# Side-chain requirements of a minibinder interface

A loop tryptophan, with aromatic and charged helix residues nearby, marks this site on a pyridoxamine 5'-phosphate oxidase N-terminal domain-containing protein from Actinomycetes.

Target sequence: MALSTSEREAFLAQPHIAALSVEAAPDRAPLVVPIWYQYAAGGRPWLLTGTSSRKLELIRAAGRFTLMVQTVEPSIRYVAVSGTVEGYEDGTREQLTEMAARYLPADKVAGYVDFAWDDHGPQTKVVMQPGQWVSSDLGSV

Starting 78-residue minibinder: GKVSWDDLSEEDKEAVKEAAREYFRDDIFDPSIAVSPRALDFAVDILEDVLEENPEGLTLDELARILASIIRFLMFNV

Structure prediction before any mutation:
């Protein structure tokens, strides 16, 4: 069954690891890779990725992308949101810290940011304007 | 029983780290990406927590594969 608006937004707000999907060349399958993202209900999803990454190159070329998240427990559920790029910003250390705090235990966040800020190179924040949602809940397991 | 990273000899620790680098290198889609010593140290810190929560006997190869998985998680989600 499809989720209500509040249910799908609440699910996306949880720190699931997303599948990022973005179109590639016309004769190639889309790029699909895992990614961290930030989202608060009613807001706009955003992600960080390397300024020179292949992911960002394809996002800029397409001007749009999809994030899909899913669980198998406590229920079999997924939410996908697609949208156009609302904007690009230079990524900051503070944004990387915010992102890491969603996915890592609190005592690991500072260590992660210290190595990642130096090792990953310049980052770009990409903000989605949400357009289309697809969701389903197939029941508890 | 319980397996702790600190129970390994320094020789075995280095072998695990080198094997993890080899698994990562074999899987990378961008050959310019290298695993820095800092990234390895952080991944080991996470590995220790994982081992404490899952106290089973593991081979050095199993440890290297788990460590490589942690590195991929940390490096490829941004």
């Amino acid at each position: 069954m499809a989720l209500s608006t509040s249910e799908r937004e609440a699910f996306l707000a949880q720190p699931h690891i997303a599948a990022l999907s973005v179109e590639a060349a016309p004769d190639r399958a889309p790029l699909v890779v895992p990614i961290w993202y930030q989202y608060a209900a009613g807001g706009r999803p955003w992600l960080l990725t390397g300024t020179s990454s292949r992911k960002l190159e394809l996002i800029r070329a397409a001007g749009r992308f999809t994030l899909m998240v899913q669980t198998v427990e406590p229920s079999i559920r997924y939410v996908a949101v697609s949208g156009t790029v609302e904007g690009y910003e230079d990524g900051t250390r503070e944004q990387l810290t915010e992102m890491a705090a969603r996915y890592l235990p609190a005592d690991k966040v500072a260590g992660y940011v210290d190595f990642a800020w130096d090792d990953h190179g310049p980052q770009t924040k990409v903000v989605m304007q949400p357009g289309q949602w697809v969701s389903s809940d197939l029941g508890s397991v | 029983g319980k397996v702790s990273w600190d129970d390994l000899s320094e020789e075995d620790k280095e072998a695990v780290k080198e094997a993890a680098r080899e698994y990562f290198r074999d899987d990378i889609f961008d050959p310019s990406i290298a695993v820095s010593p800092r990234a390895l140290d952080f991944a080991v810190d996470i590995l220790e927590d994982v081992l404490e929560e899952n106290p089973e006997g593991l081979t050095l190869d199993e440890l290297a594969r788990i460590l490589a998985s942690i590195i991929r998680f940390l490096m490829f989600n941004v």

All structures and effects here are model predictions, untested by experiment. Each step makes substitutions in the baseline, the best binder so far, and only improvements carry forward.

## Helix 2 and the C-terminal contacts

Step 1 combines R38S, F42A, M75F and V78I. Binder R38 contacts target D114, F115 and D118, while F42 lies against target K108, G111, Y112 and F115. Binder M75 grazes target H120, and V78 meets target K55 and H120. Together, the substitutions are predicted to impair binding. No reliable pose emerges, plausibly because a salt bridge and aromatic packing are removed.

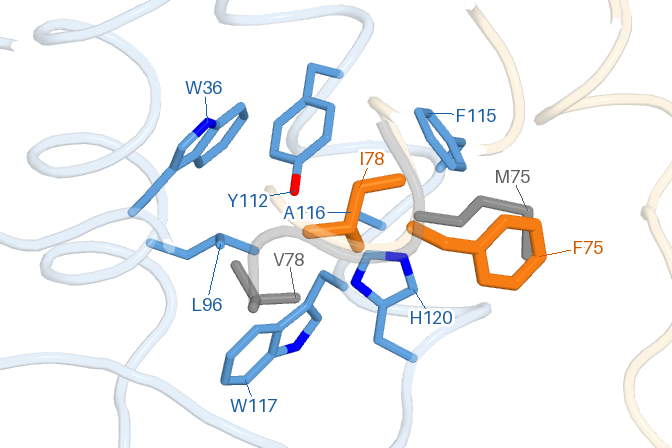
V78I and M75F overlaid on the earlier pose near target W36, F115 and H120, with old side chains gray, new ones orange and target residues blue. The close-ups each come from a single predicted structure, whose polar contacts are dashed; the text follows the consensus of the predictions, so the two can differ.

Step 2 makes S36D, R38K and A39R. Binder S36 hydrogen-bonds to target D119, R38 pairs with target D118, and A39 touches target F115. Per the model, the set probably lowers affinity. Placement is uncertain, but the new aspartate may repel the target's acidic residues.

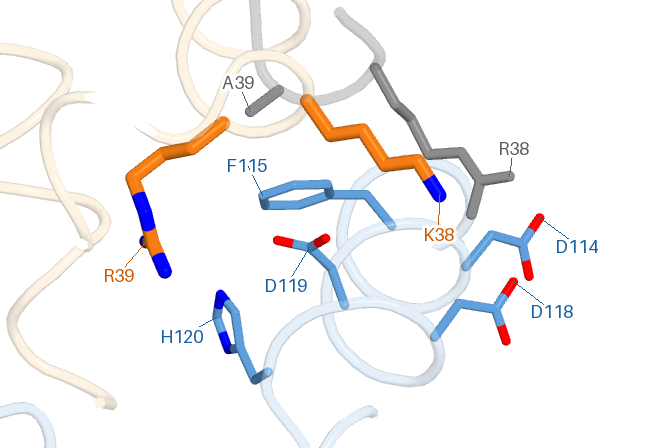
R38K and A39R near target F115, D118 and D119.

Step 3 joins R38A, at the same salt bridge, to L74F, M75L and F76Y. Binder L74 rests on target Y112, M75 grazes target H120, and F76 brushes target P34 and K55. Introducing these lowers predicted affinity. Without a dependable pose, the missing arginine is only one possible cause.

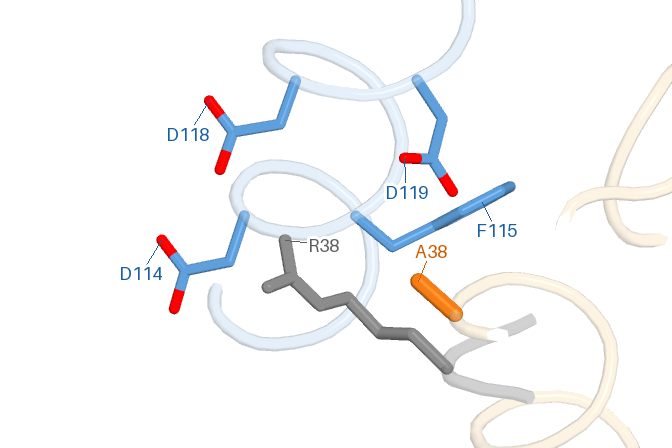
R38A near target D114, F115 and D118.

Step 4 tries A39V, L74Y and M75N, whose original residues meet target F115, Y112 and, lightly, H120, respectively. With these in place, the binder is expected to underperform the baseline. Its position is unresolved, though larger residues at 39 and 74 could crowd the target's rings.

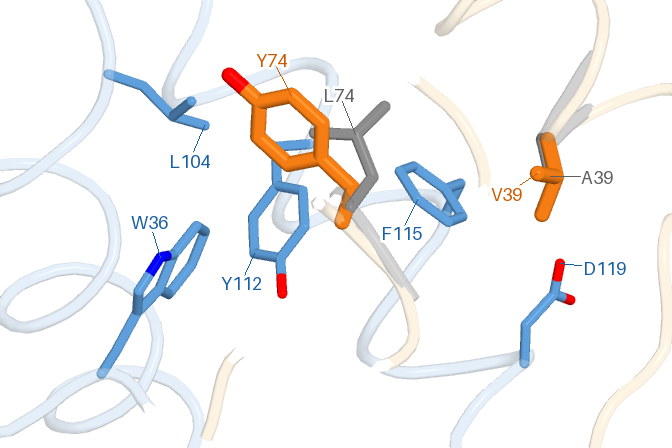
L74Y and A39V overlaid on the earlier pose near target Y112 and F115.

Step 5 makes N77G alone. Binder N77, ending helix 3, lies against target I35 and W36 and shares a backbone hydrogen bond with the latter. In this binder, N77G is predicted to improve binding, and it is kept. Glycine makes only light contacts, while binder F76 takes over the backbone bond and reaches target I17. Binder I46 and L74 gain packing against target K108 and L104, respectively. Removing the side chain probably lets the helix end settle differently.

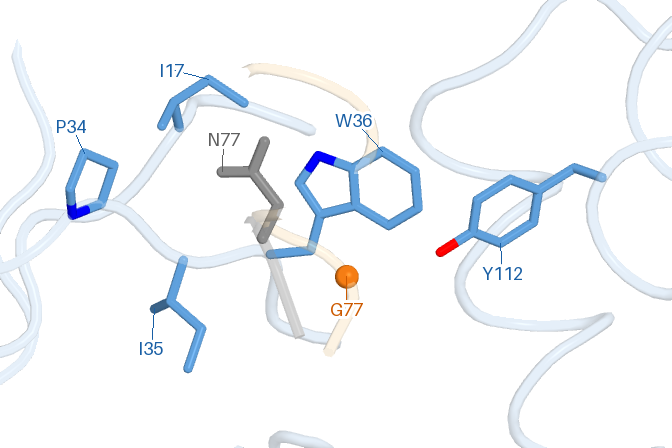
N77G near target I35, W36 and Y112.

## The surfaces around target W36 and K108

Step 6 combines F29Y, F42Y, D49A and F76M. Binder F29 touches target V33, F42 lies against the target helix bearing Y112, and D49 pairs with target K108 near the like-charged D107. Binder F76 covers target I17 and P34 through W36. The model suggests that affinity probably falls. No clear pose results, and either lost charge pairing or altered packing could be responsible.

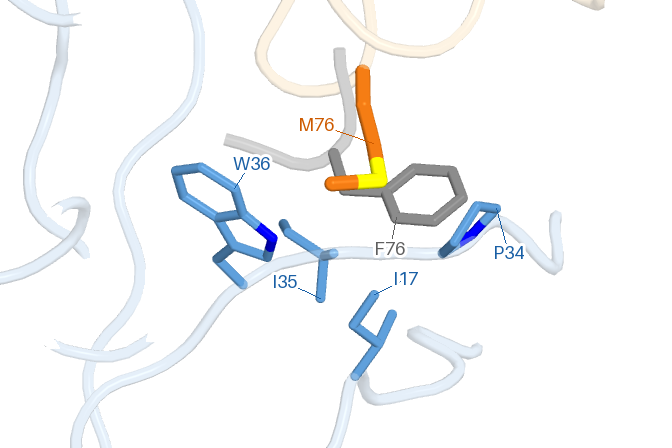
F76M near target I17, P34, I35 and W36.

Step 7 makes F73L and F76W. Both phenylalanines contact target I17 and W36, and binder F73 also reaches target Y103 and L104. Introducing the pair reduces computed affinity. The complex is poorly defined; leucine may underfill one space, or tryptophan overfill the other.

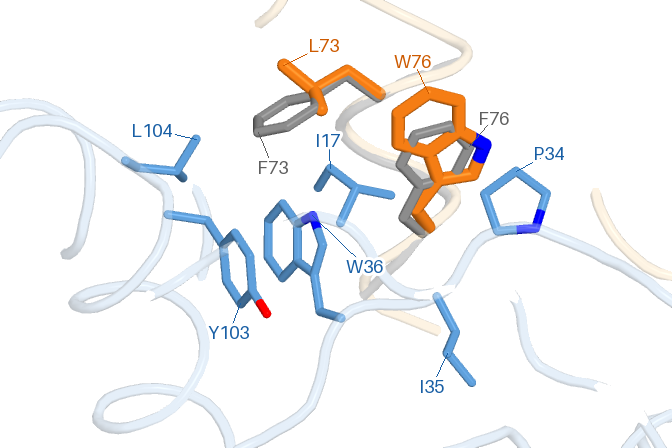
F76W and F73L near target I17, W36 and Y103.

Step 8 isolates D49S, replacing the salt-bridge partner of target K108. With serine in place, the binder is predicted to fall far below the baseline. It has no reliable pose, suggesting that this charge pair helps position helix 2.

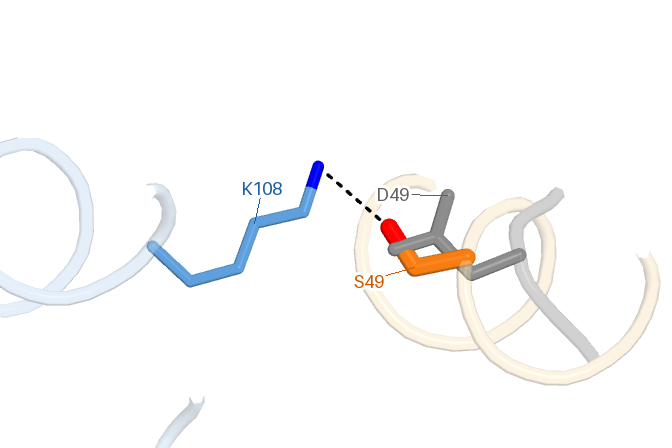
D49S beside target K108.

Step 9 combines D49R, F76I and G77W. Binder D49 pairs with target K108, while F76 packs against target W36 and G77 only skims it. These substitutions are predicted to impair binding severely. Placement is unresolved, but arginine could repel the lysine and tryptophan could crowd the helix end.

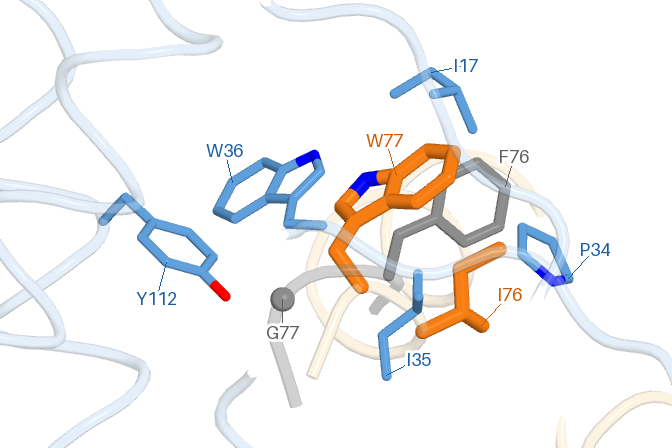
G77W and F76I near target I35, W36 and Y112.

Step 10 makes F76Y, G77Y and V78Y. The first two positions adjoin target W36, while binder V78 hydrogen-bonds through its backbone to target T49, G50 and K55 and touches target H120 and Q123. Per the model, affinity probably drops sharply. No dependable pose forms, perhaps because the terminus cannot accommodate so much bulk.

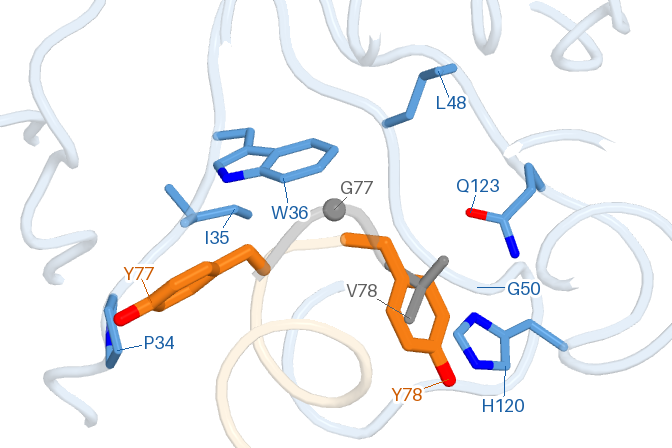
V78Y and G77Y near target W36, G50 and H120.

Step 11 combines F29D, A34V, A39M and F76A. Binder F29 touches target V33, A34 has no stable partner, A39 meets target F115, and F76 covers target I17 and P34 through W36. Introducing the set raises predicted affinity, making a new baseline.

Binder A76 retains the backbone bond and packing from target P34 through W36, so those contacts need no ring. Binder D29 pairs with target R28, D30 engages target R54, and F42 reaches target L104, which binder L74 releases. Binder V34 and M39 make only light contacts. Binder R38 loses its bond to target D114, and D49 no longer sits close to target D107. The new polar contacts may help, but no substitution is isolated.

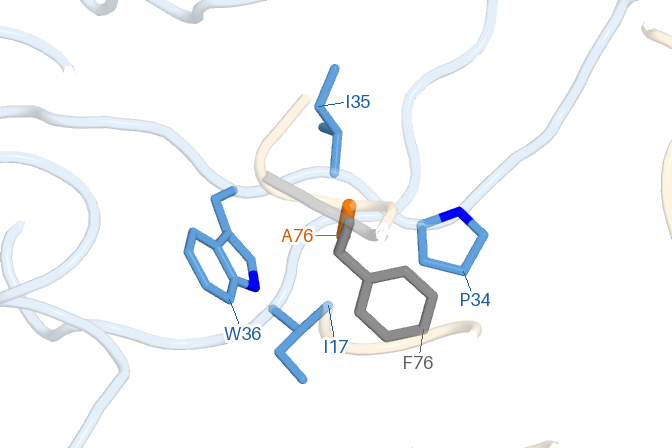
F76A near target I17, P34, I35 and W36.

## The helix face bearing target Y112 and F115

Step 12 makes M39F, L74Q and A76K. Binder M39 grazes target F115 and H120, L74 packs against and hydrogen-bonds to target Y112, and A76 sits against target P34 through W36. With these in place, the binder is expected to trail the baseline by a wide margin. Its pose is uncertain; polar side chains may suit these nonpolar surfaces poorly.

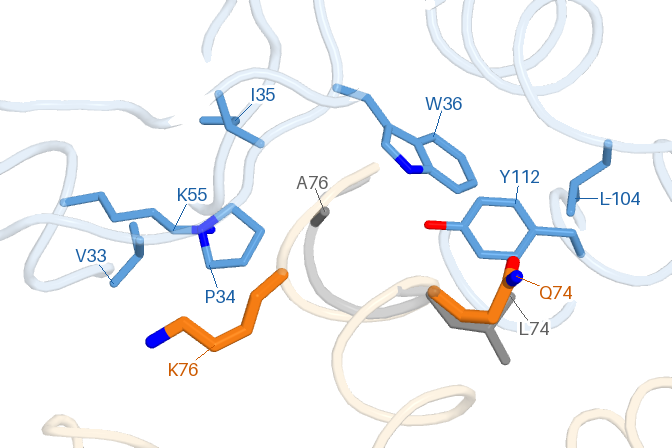
A76K and L74Q overlaid on the earlier pose near target P34, W36 and Y112.

Step 13 tests L74E alone, at the contact with target Y112. In this binder, it is predicted to impair binding. The backbone bond survives, but packing on that tyrosine disappears. Binder F42 loses target L104, and F73 loses target Y103 and its backbone bond to target W36. A carboxylate probably disrupts this hydrophobic cluster.

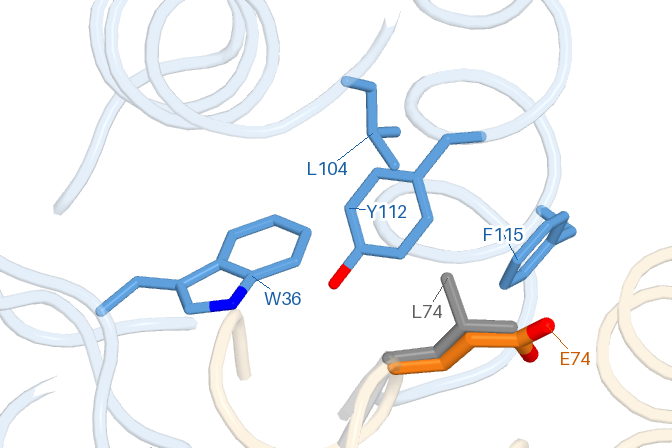
L74E among target W36, L104, Y112 and F115.

Step 14 combines R38A, F42Y and D49E. Binder R38 rests on target F115 and pairs with D118 and D119; binder F42 contacts target L104, K108, G111 and Y112; and D49 pairs with target K108. Per the model, the set probably lowers affinity. Binder E49 keeps its salt bridge, but A38 retains only packing, and Y42 trades target L104 and K108 for F115. Binder D29 also releases target R28. The lost salt bridges are a plausible cause.

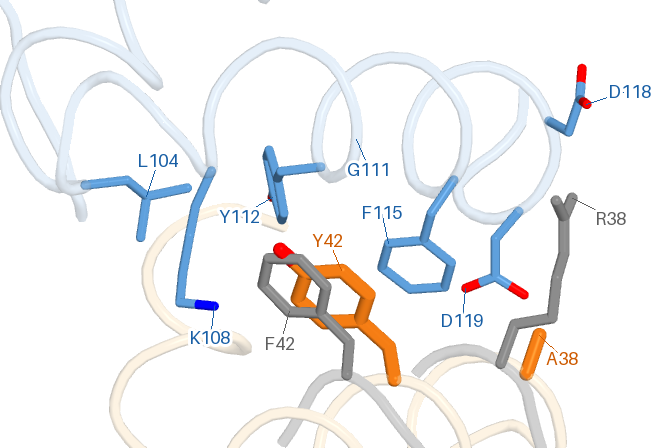
F42Y and R38A near target Y112, F115, D118 and D119.

## The binder loop and the region around target H120

Step 15 makes D26Q and M39A. Binder D26 has no persistent target contact, and M39 grazes target F115 and H120. Introducing both raises modelled affinity, and both are kept. Binder A39 packs against target F115, Q26 remains unengaged, and D29 loses its bridge to target R28. These contacts do not clearly explain the gain.

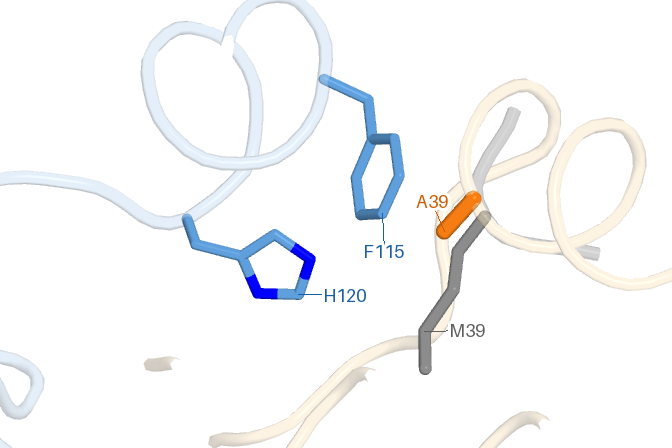
M39A beside target F115 and H120.

Step 16 combines E22A, I33Q and A39M. Binder E22 and I33 lack stable partners, while A39 touches target F115. With these in place, the binder is predicted to outperform the baseline and replaces it. Binder M39 now spans target F115 and H120, and P31 packs against and hydrogen-bonds to that histidine. Binder S32 bonds to target K55, which Q33 brushes. Binder S36 loses its bond to target D119, and M75 its packing on target H120. Since improvements accompany both directions of the alanine–methionine swap, the loop's new contacts may matter more than residue 39 itself.

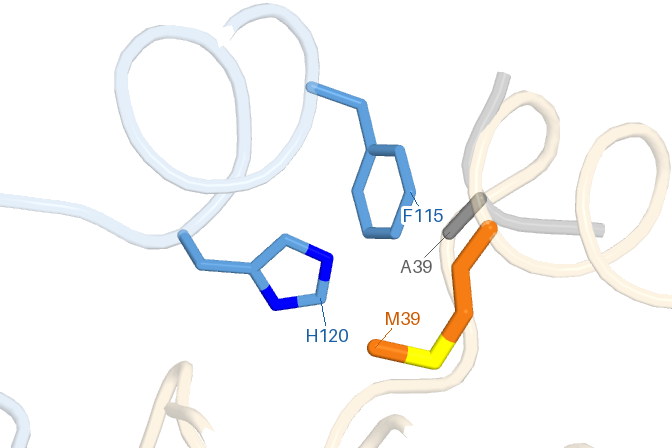
A39M beside target F115 and H120.

Step 17 makes D27A at a loop position with no lasting target contact. The substitution is predicted to impair binding. Alanine is likewise unengaged, but binder P31 and S32 lose target H120 and K55. Binder D29, D30 and V34 instead gain contacts with target R28, R54 and H120, respectively. The effect is probably indirect, through loop shape.

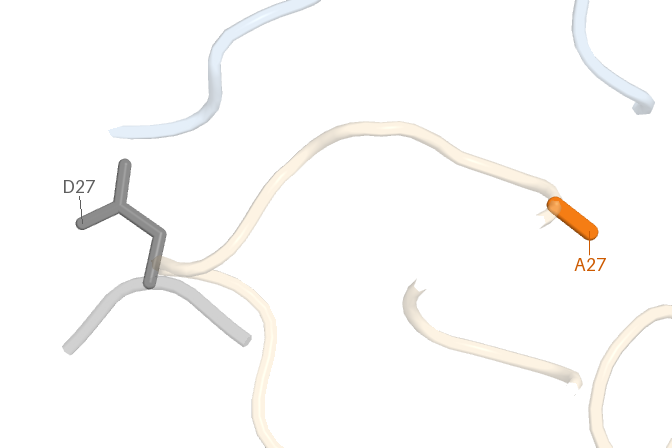
D27A with the old binder overlaid on the new pose and no target residue near enough to draw.

Step 18 combines S36E, M39A, F42M and R72N. Binder S36 and M39 contact target H120, M39 and F42 share target F115, and F42 also covers target L104, K108, G111 and Y112. Binder R72 brushes target P34. Per the model, affinity probably falls steeply. Binder E36 keeps a bond to target H120 and adds packing, but A39 and P31 lose that histidine, and N72 has no partner. Binder M42 retains only target G111 and Y112, so reduced coverage of this helix may contribute.

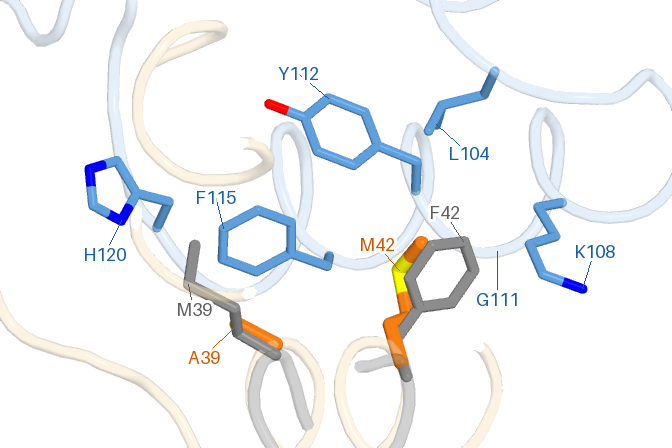
F42M and M39A near target L104, Y112, F115 and H120.

## The assembled interface

The best design comes from step 16 and is predicted to be far better than the start. It carries E22A, D26Q, F29D, I33Q, A34V, A39M, F76A and N77G.

Final sequence: GKVSWDDLSEEDKEAVKEAARAYFRQDIDDPSQVVSPRMLDFAVDILEDVLEENPEGLTLDELARILASIIRFLMAGV

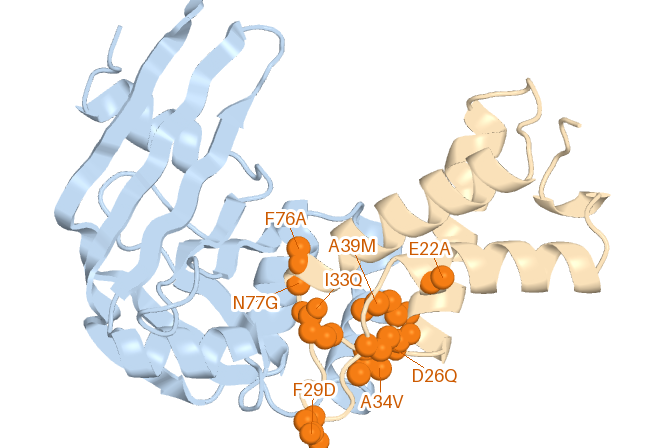
The final complex, with the target pale blue, the binder pale orange and side chains that differ from the start as orange spheres.

The predictions favor a hydrophobic center, with binder F42 against the target helix bearing Y112 and F115, F73 against target I17, W36, Y103 and L104, and L74 against target Y112. Complementary charges flank it: an acid at binder 49 for target K108, and arginine at binder 38 for target D118 and D119. Of these positions, only 49 and 74 are tested singly.

They also favor small residues at binder 76 and especially 77, with backbone bonds from A76 to target W36 and from V78 to target T49 and G50. The preferred binder loop presents D30, P31, S32 and S36 to target R54, K55 and H120, while binder 39 accepts alanine or methionine. Changes to avoid are removing the acid at 49, placing an acid at 74 and, on evidence from combined substitutions, crowding the C terminus. Even binder D27, which has no stable target contact, is favored over alanine.